# Nanobody substitutions against a Thermoprotei phosphoribosyltransferase domain

The target was a phosphoribosyltransferase domain-containing protein from the archaeal class Thermoprotei, and the sequence used may be just one domain of it. All structures and outcomes described here were computed, so none should be taken as a laboratory measurement.

Target sequence: MLPINHGGNEKFQLITWSQVDEAVNKIAEGIGASSFRPDAIVCIMRGGLIPGRLLADRLGIDDIGTIEVKLYISPGQRMERPFLRQPLTLPIKDRKVLLVDDVSDSGLTLQFAVQALSLYMPSDIRTAALYVKPWTKLVPDYYAEQVNKWIIFPWEVGEFKRESNNKNSSK

Starting nanobody: QVQLAESGGGLVQPGGSLRLSCSASGGLSSNAEMGWYRQAPGKQRELVASIHENIFVYTNYADSVKGRFTISRDNVEKRVYLEMNNLKPEDTAVYYCNAHQGYFAYWGQGTQVTVSS

The two are predicted to dock like this:
Amino acid sequence: MLPINHGGNEKFQLITWSQVDEAVNKIAEGIGASSFRPDAIVCIMRGGLIPGRLLADRLGIDDIGTIEVKLYISPGQRMERPFLRQPLTLPIKDRKVLLVDDVSDSGLTLQFAVQALSLYMPSDIRTAALYVKPWTKLVPDYYAEQVNKWIIFPWEVGEFKRESNNKNSSK
Amino acid sequence: QVQLAESGGGLVQPGGSLRLSCSASGGLSSNAEMGWYRQAPGKQRELVASIHENIFVYTNYADSVKGRFTISRDNVEKRVYLEMNNLKPEDTAVYYCNAHQGYFAYWGQGTQVTVSS
Repeated sequence: MLPINHGGNEKFQLITWSQVDEAVNKIAEGIGASSFRPDAIVCIMRGGLIPGRLLADRLGIDDIGTIEVKLYISPGQRMERPFLRQPLTLPIKDRKVLLVDDVSDSGLTLQFAVQALSLYMPSDIRTAALYVKPWTKLVPDYYAEQVNKWIIFPWEVGEFKRESNNKNSSK
Repeated sequence: QVQLAESGGGLVQPGGSLRLSCSASGGLSSNAEMGWYRQAPGKQRELVASIHENIFVYTNYADSVKGRFTISRDNVEKRVYLEMNNLKPEDTAVYYCNAHQGYFAYWGQGTQVTVSS
């Protein structure tokens, strides 16, 4: 059973599909109000997959690619290091790319992803995330809302339930 | 509260030059898009030039000004500049500074540029 947030003291916030739709619409509206007209979307796996697919529909963009960035601390190191676990296969040379994630937390994933995509020589890269944390080092060019709680998306309910069961069991 | 203020407009002869400046105050992040739009009498507001920076600097220009106008940005001072060279009568318009961050758009009050003999 998932925890229920009735008192406003919860360390996390459950996001509904309706809230996801509203956030996607706000981002699409922000893009429309700007000078940017993307012709390709790159989703940062896994969190960017669903937001990116929804934005592709709103913006009428057929070309969707993915990359996977991992952050990890090697033995003996004190800082997280990003690496590209799955490279981009969509051609983006001279394209206007919208890079999409679900949340910009530290900003390291977005920073590394922009650098990685630049090697493919797009004509422009702009970033989007549904939510942004106040401490991020890279504020997305488009976002719906600043949040400071741990976000649980509707596509993460299974992961959340498994973590809750592990904490309540000796497994 | 982001506020944008333009300066540098005026009357200039064809072939002349002007430099527009726009300052931003308030909580605009260093990677926010900034740029210039213009509106001539009886016409729709149109993009002139934009600049944004996440890790790299990207610029965009309207075809009608490419090669004649240059946009640049001072992220420390939160300023954007438009250097306008080889001005033509069709460049006559009110020029607006603009910024975008998140889903918010911010506009200045505009500065008149008139290119006339």

The site spanned two helices and the neighbouring strands and loops. In the starting model, the binder's E33, L47 and S50 gathered around target S35, while its E33 and H52 met target R126. In CDR2, I55 and F56 lay against the helix bearing target V114 and Q115, and Y58 covered target S123 to I125. In CDR3, H100 rested on target A33 and S34, and Y103 on target K26 and A144.

Numbering is sequential along each chain and follows no antibody scheme. Residues belong to the binder unless marked as the target's.

Variant 1. E53K with Y103V came out ahead of the starting design in the prediction. In CDR2, E53 had made no stable contact, and the lysine only grazed target D141. In CDR3, valine kept the tyrosine's packing against target K26 but gave up target A144. Reversing a negative charge near an aspartate may have helped, although neither substitution was tested alone. This became the working design.

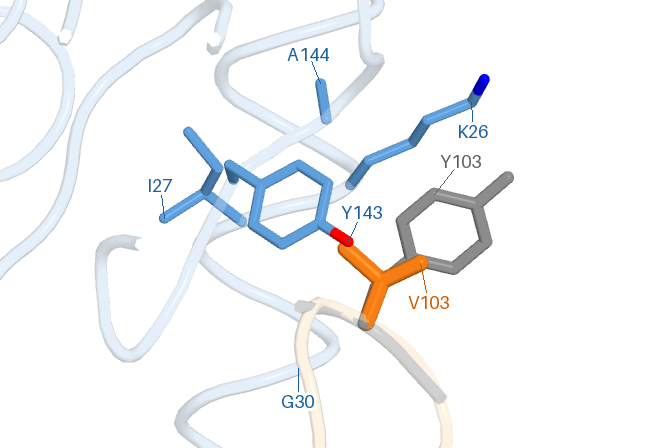
Y103V near target K26, Y143 and A144, with the old side chain in gray, the new one in orange and target residues in blue. Each close-up shows one of several predicted models, with close polar atoms joined by dashes; the discussion ignores those that don't recur across predictions.

Variant 2. E33Y with I55S was far less likely to bind than the working design, by the model. E33, in CDR1, had formed a salt bridge with target R126 and a hydrogen bond with target S35, while I55 had packed against target Q111, V114 and Q115. The variant could not be placed reliably, so its contacts were unknown. Tyrosine lacks the charge and serine offers little nonpolar surface, and either loss could have mattered. Both were dropped.

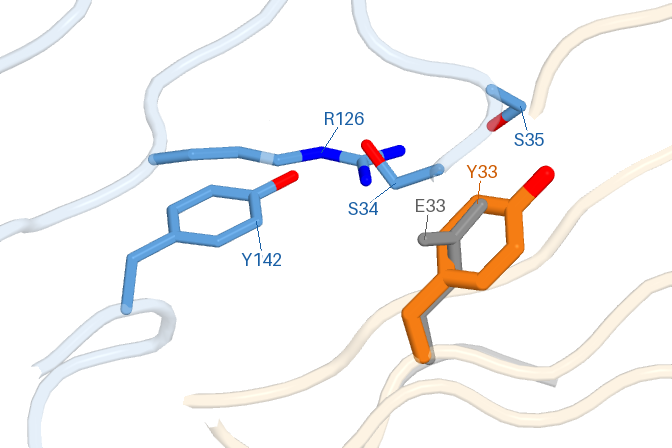
E33Y, overlaid on the earlier design's pose, with target S34, S35, R126 and Y142.

Variant 3. H100A, in CDR3, outperformed the working design in silico by a wide margin. The histidine had hydrogen-bonded to the backbone of target G30 and packed against target G30, A33, S34 and Y142, whereas alanine rested only on target S34. The backbone bond from G102 to target D141 also went, as did the packing of V103 on target K26. In exchange, E33 settled against target S34 and S35 and bonded to the latter's backbone. The bulky ring had probably kept the binder from seating closely on this loop. H100A was carried forward.

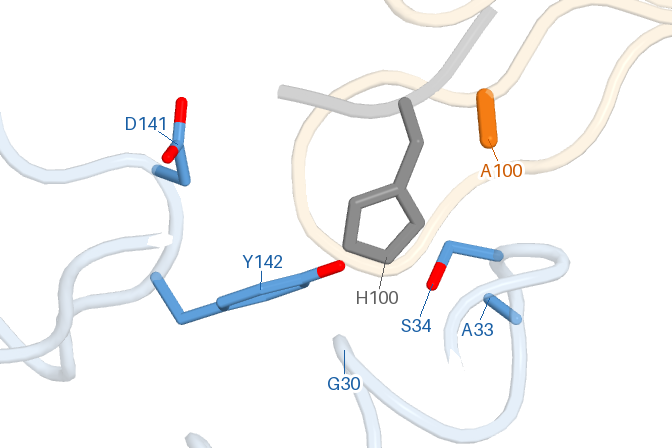
H100A with target G30, A33, S34 and Y142.

Variant 4. E33G with F104S was far inferior by the score. Glycine kept none of the glutamate's hold on target S34, S35 and R126. In CDR3, F104 had only brushed target A33, and serine found no lasting partner. The hydrogen bonds from S50 to target S35 and from H52 to target R126 disappeared too, and regained contacts with target K26, Q115 and D141 did not compensate. Losing E33 seemed the likelier cause, though F104S may have contributed. Neither was kept.

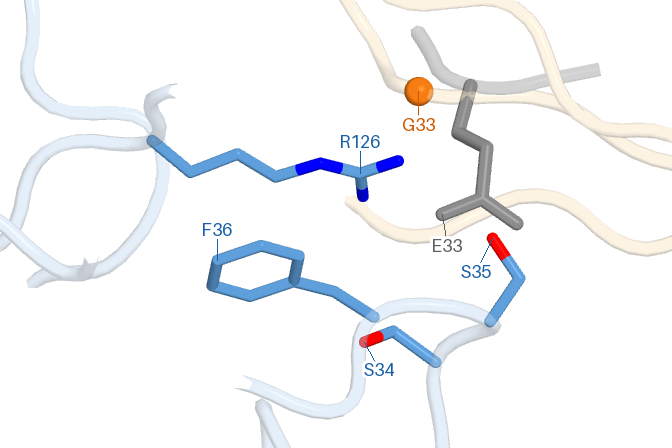
E33G with target S34, S35, F36 and R126.

Variant 5. E33K with I55L fell far behind in the prediction. E33 had engaged target S34, S35 and R126, and I55 had lain on target Q111 and V114, but the variant yielded no trustworthy arrangement to compare. A lysine facing target R126 would be expected to turn attraction into repulsion, which made it a stronger suspect than the conservative leucine. The working design stood.

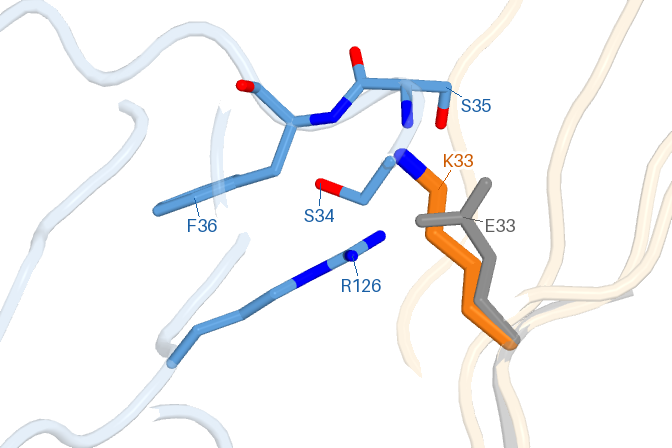
E33K, overlaid on the earlier design's pose, with target S34, S35 and R126.

Variant 6. F56L with V103L was about as likely to bind as the working design, by the model. Leucine at 56 held on to target V114 but lost target Q115 and S118. Leucine at 103 added target K26 to the valine's contact with target E29. Meanwhile H52 moved its hydrogen bond from target R126 to target D141, and N54 bonded to the backbone of target V139. Gains and losses may have cancelled, and the pair was not adopted.

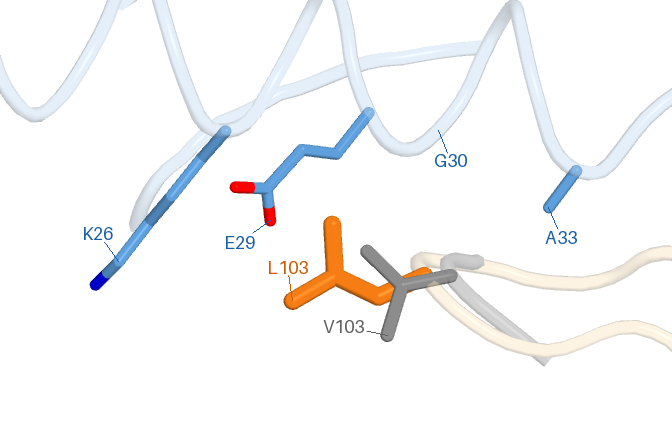
V103L with target K26, E29, G30 and A33.

Variant 7. G102N with V103I, both in CDR3, was superior by the score. The glycine had merely skimmed target G30 and A33, whereas asparagine lay against target Y143 and hydrogen-bonded to its backbone. Isoleucine extended the valine's packing from target E29 to target G30, where the absence of a side chain leaves room on the helix. H52 again switched its bond to target D141, but that had accompanied no gain in variant 6, so the CDR3 contacts were the more plausible explanation. The two substitutions entered the working design together, their separate shares unknown.

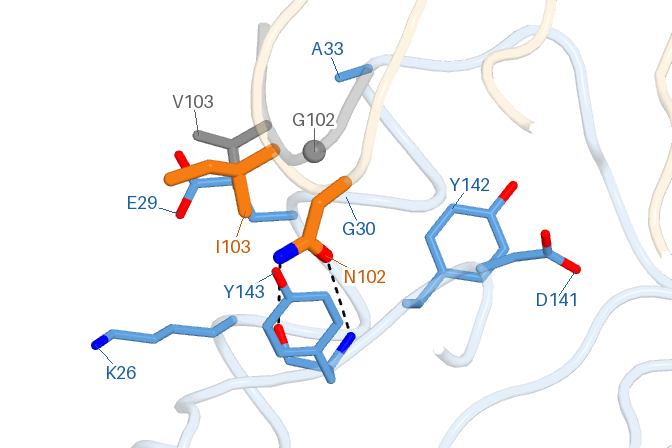
G102N and V103I with target E29, G30, D141 and Y143.

Variant 8. S50K with I103Y underperformed heavily in silico. In CDR2, lysine preserved the serine's hydrogen bond to target S35 and added packing there, but it brought a positive charge close to target R126. Tyrosine traded the isoleucine's fit on target E29 and G30 for glancing contacts with target K26, G30, A33, Y143 and A144. Charge repulsion and a poorly seated ring were both credible causes, and the pair was discarded.

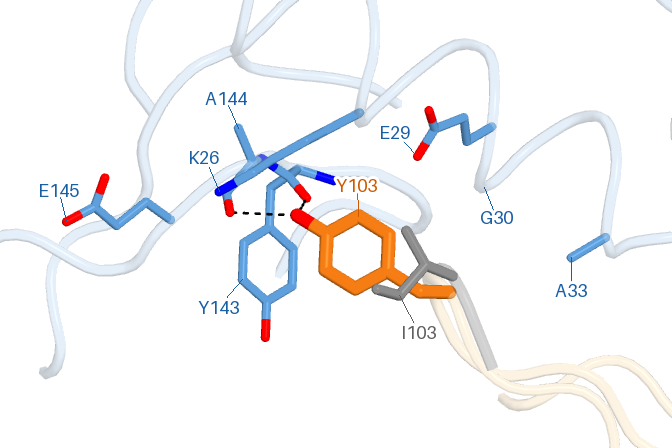
I103Y with target K26, E29, G30, Y143 and A144.

Variant 9. S50L with Y58T came out behind the working design in the prediction. Leucine could not replace the serine's hydrogen bond and hardly reached target S35, with which framework L47 also lost contact. Threonine bonded to and packed against target D124, but no longer covered target S123 and I125 as the tyrosine had. F56 picked up target S123 and D124, apparently too little to offset the looser fit around the loop or the missing ring. Neither substitution was retained.

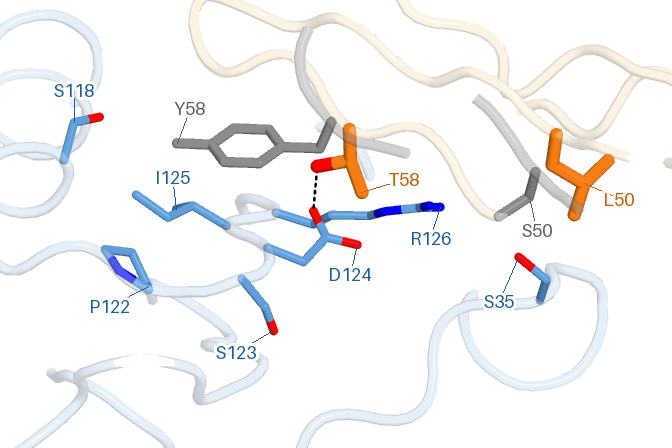
S50L and Y58T with target S35, S123, D124 and I125.

Variant 10. H52Y with N54Y, both in CDR2, was much less likely to bind, by the model. Y52 reproduced the histidine's packing on target R126 and D141 and its hydrogen bond to the aspartate. Y54 replaced the asparagine's faint contacts with packing on target L138 and a bond to the backbone of target V139. Elsewhere, only the packing of E33 on target S34 was lost, so the contacts did not explain so large a drop. The working design was unchanged.

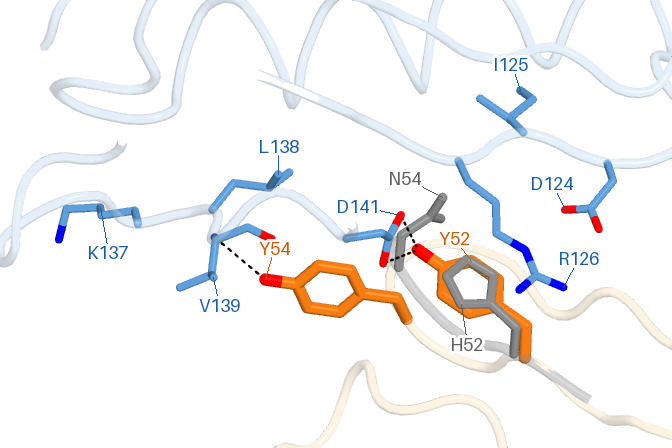
H52Y and N54Y with target R126, L138, V139 and D141.

Variant 11. F56Y finished about level with the working design in the prediction. Either ring lay against target V114, Q115 and S118, and the added hydroxyl found no hydrogen-bond partner on the target. This helix face seemed indifferent to the extra polar group, and F56 stayed.

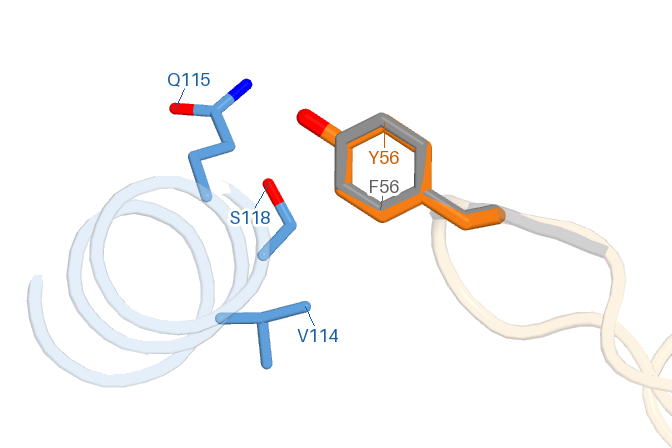
F56Y with target V114, Q115 and S118.

Variant 12. N31S, in CDR1, made no appreciable difference by the score. In the working design the asparagine only grazed target V139 and D141, and serine was just as loosely associated with the aspartate. That suggested a peripheral position where either small polar residue would serve. N31 was left in place.

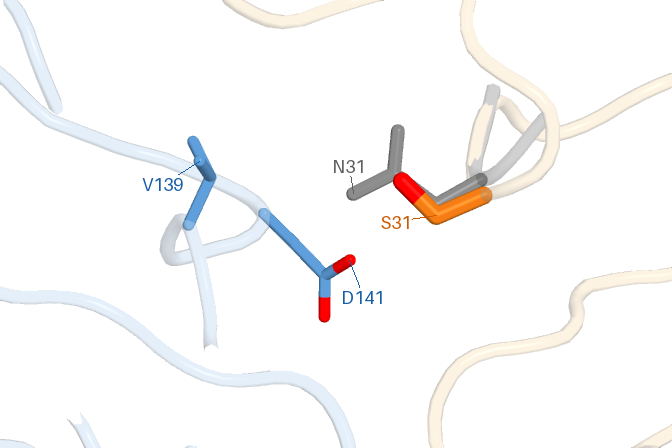
N31S with target V139 and D141.

Variant 13. S50Q with I103N underperformed the working design in silico. The longer glutamine hydrogen-bonded to target R126 in place of target S35. Asparagine bonded to the backbone of target G30 but surrendered the isoleucine's packing on target E29 and G30, and H52 stopped packing on target D141. Polar groups must shed water to form such bonds, which may be why they did not repay what was lost. Both were set aside.

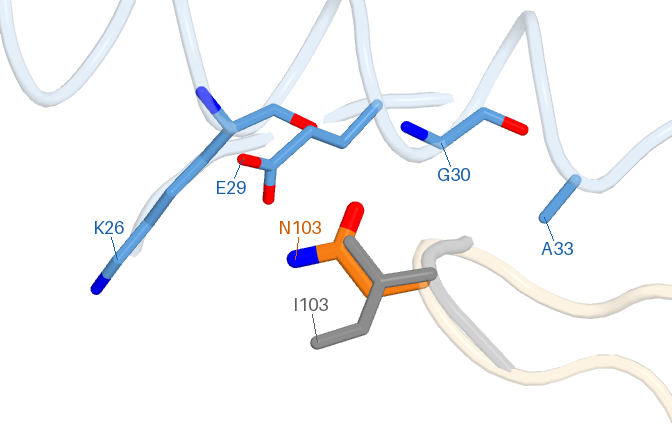
I103N with target K26, E29, G30 and A33.

Variant 14. I55L with F56W was inferior by the score. Leucine kept target V114 and Q115 but lost target Q111. Tryptophan packed against and hydrogen-bonded to target S118, leaving target V114 and Q115, which the phenylalanine had covered. H52 also lost its packing on target D141. Shape appeared to matter more than bulk along this helix, and the pair was not carried forward.

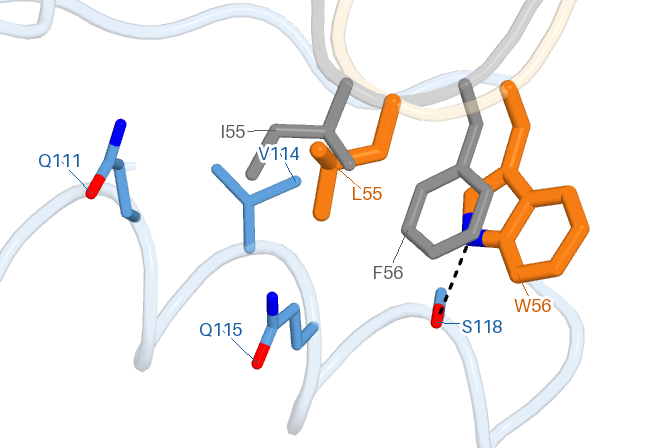
I55L and F56W with target Q111, V114, Q115 and S118.

Variant 15. E33Q with F56Y came out far behind in the prediction. No dependable binding geometry emerged to replace the hold of E33 on target S34, S35 and R126, or of F56 on its helix. Because F56Y alone had been neutral, the loss pointed to E33Q. Glutamine has nearly the same shape as glutamate and can still hydrogen-bond, so the negative charge was probably what counted. The variant was dropped.

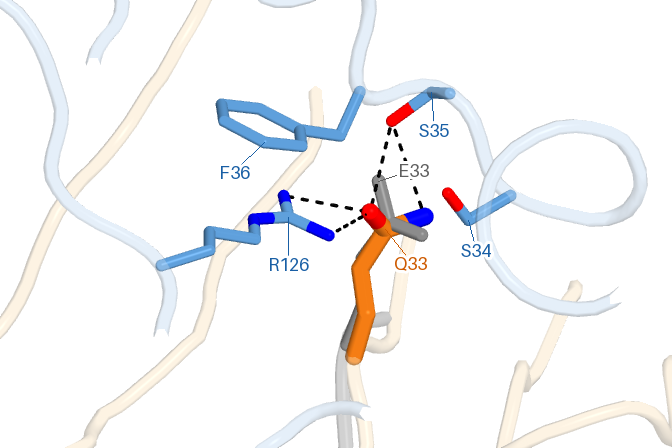
E33Q with target S34, S35, F36 and R126.

The best design overall was variant 7, which differed from the start by E53K, H100A, G102N and Y103I. By the model it was far more likely to bind than the starting nanobody, and its interface was predicted with confidence.

Final sequence: QVQLAESGGGLVQPGGSLRLSCSASGGLSSNAEMGWYRQAPGKQRELVASIHKNIFVYTNYADSVKGRFTISRDNVEKRVYLEMNNLKPEDTAVYYCNAAQNIFAYWGQGTQVTVSS

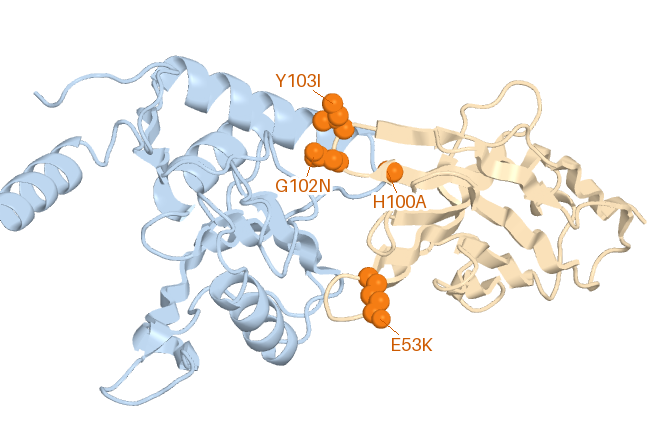
The final complex, with the target in pale blue, the binder in pale orange and the side chains that differ from the start as orange spheres.

Above all, the predictions favored glutamate at position 33, paired with target R126 and seated against target S34 and S35. Every variant that replaced it fell far behind, although each carried another substitution. Around it they favored the small hydroxyl of S50 and the packing of L47 on target S35, with a small side chain at 100, where alanine gave the clearest isolated gain. Variants with longer residues at 50 all did worse, especially the one that put a positive charge near target R126.

In CDR2, the predictions favored isoleucine at 55 and phenylalanine or tyrosine at 56 against the helix around target V114. H52 spanned target R126 and D141, and Y58 covered target S123 to I125, with framework N60 bonding to target D124. In CDR3, the preferred combination was asparagine at 102, reaching the backbone of target Y143, and a medium-sized aliphatic residue at 103 against target E29 and G30. The model argued against losing the charge at 33, restoring histidine at 100, placing tyrosines at both 52 and 54, and pairing leucine at 55 with tryptophan at 56.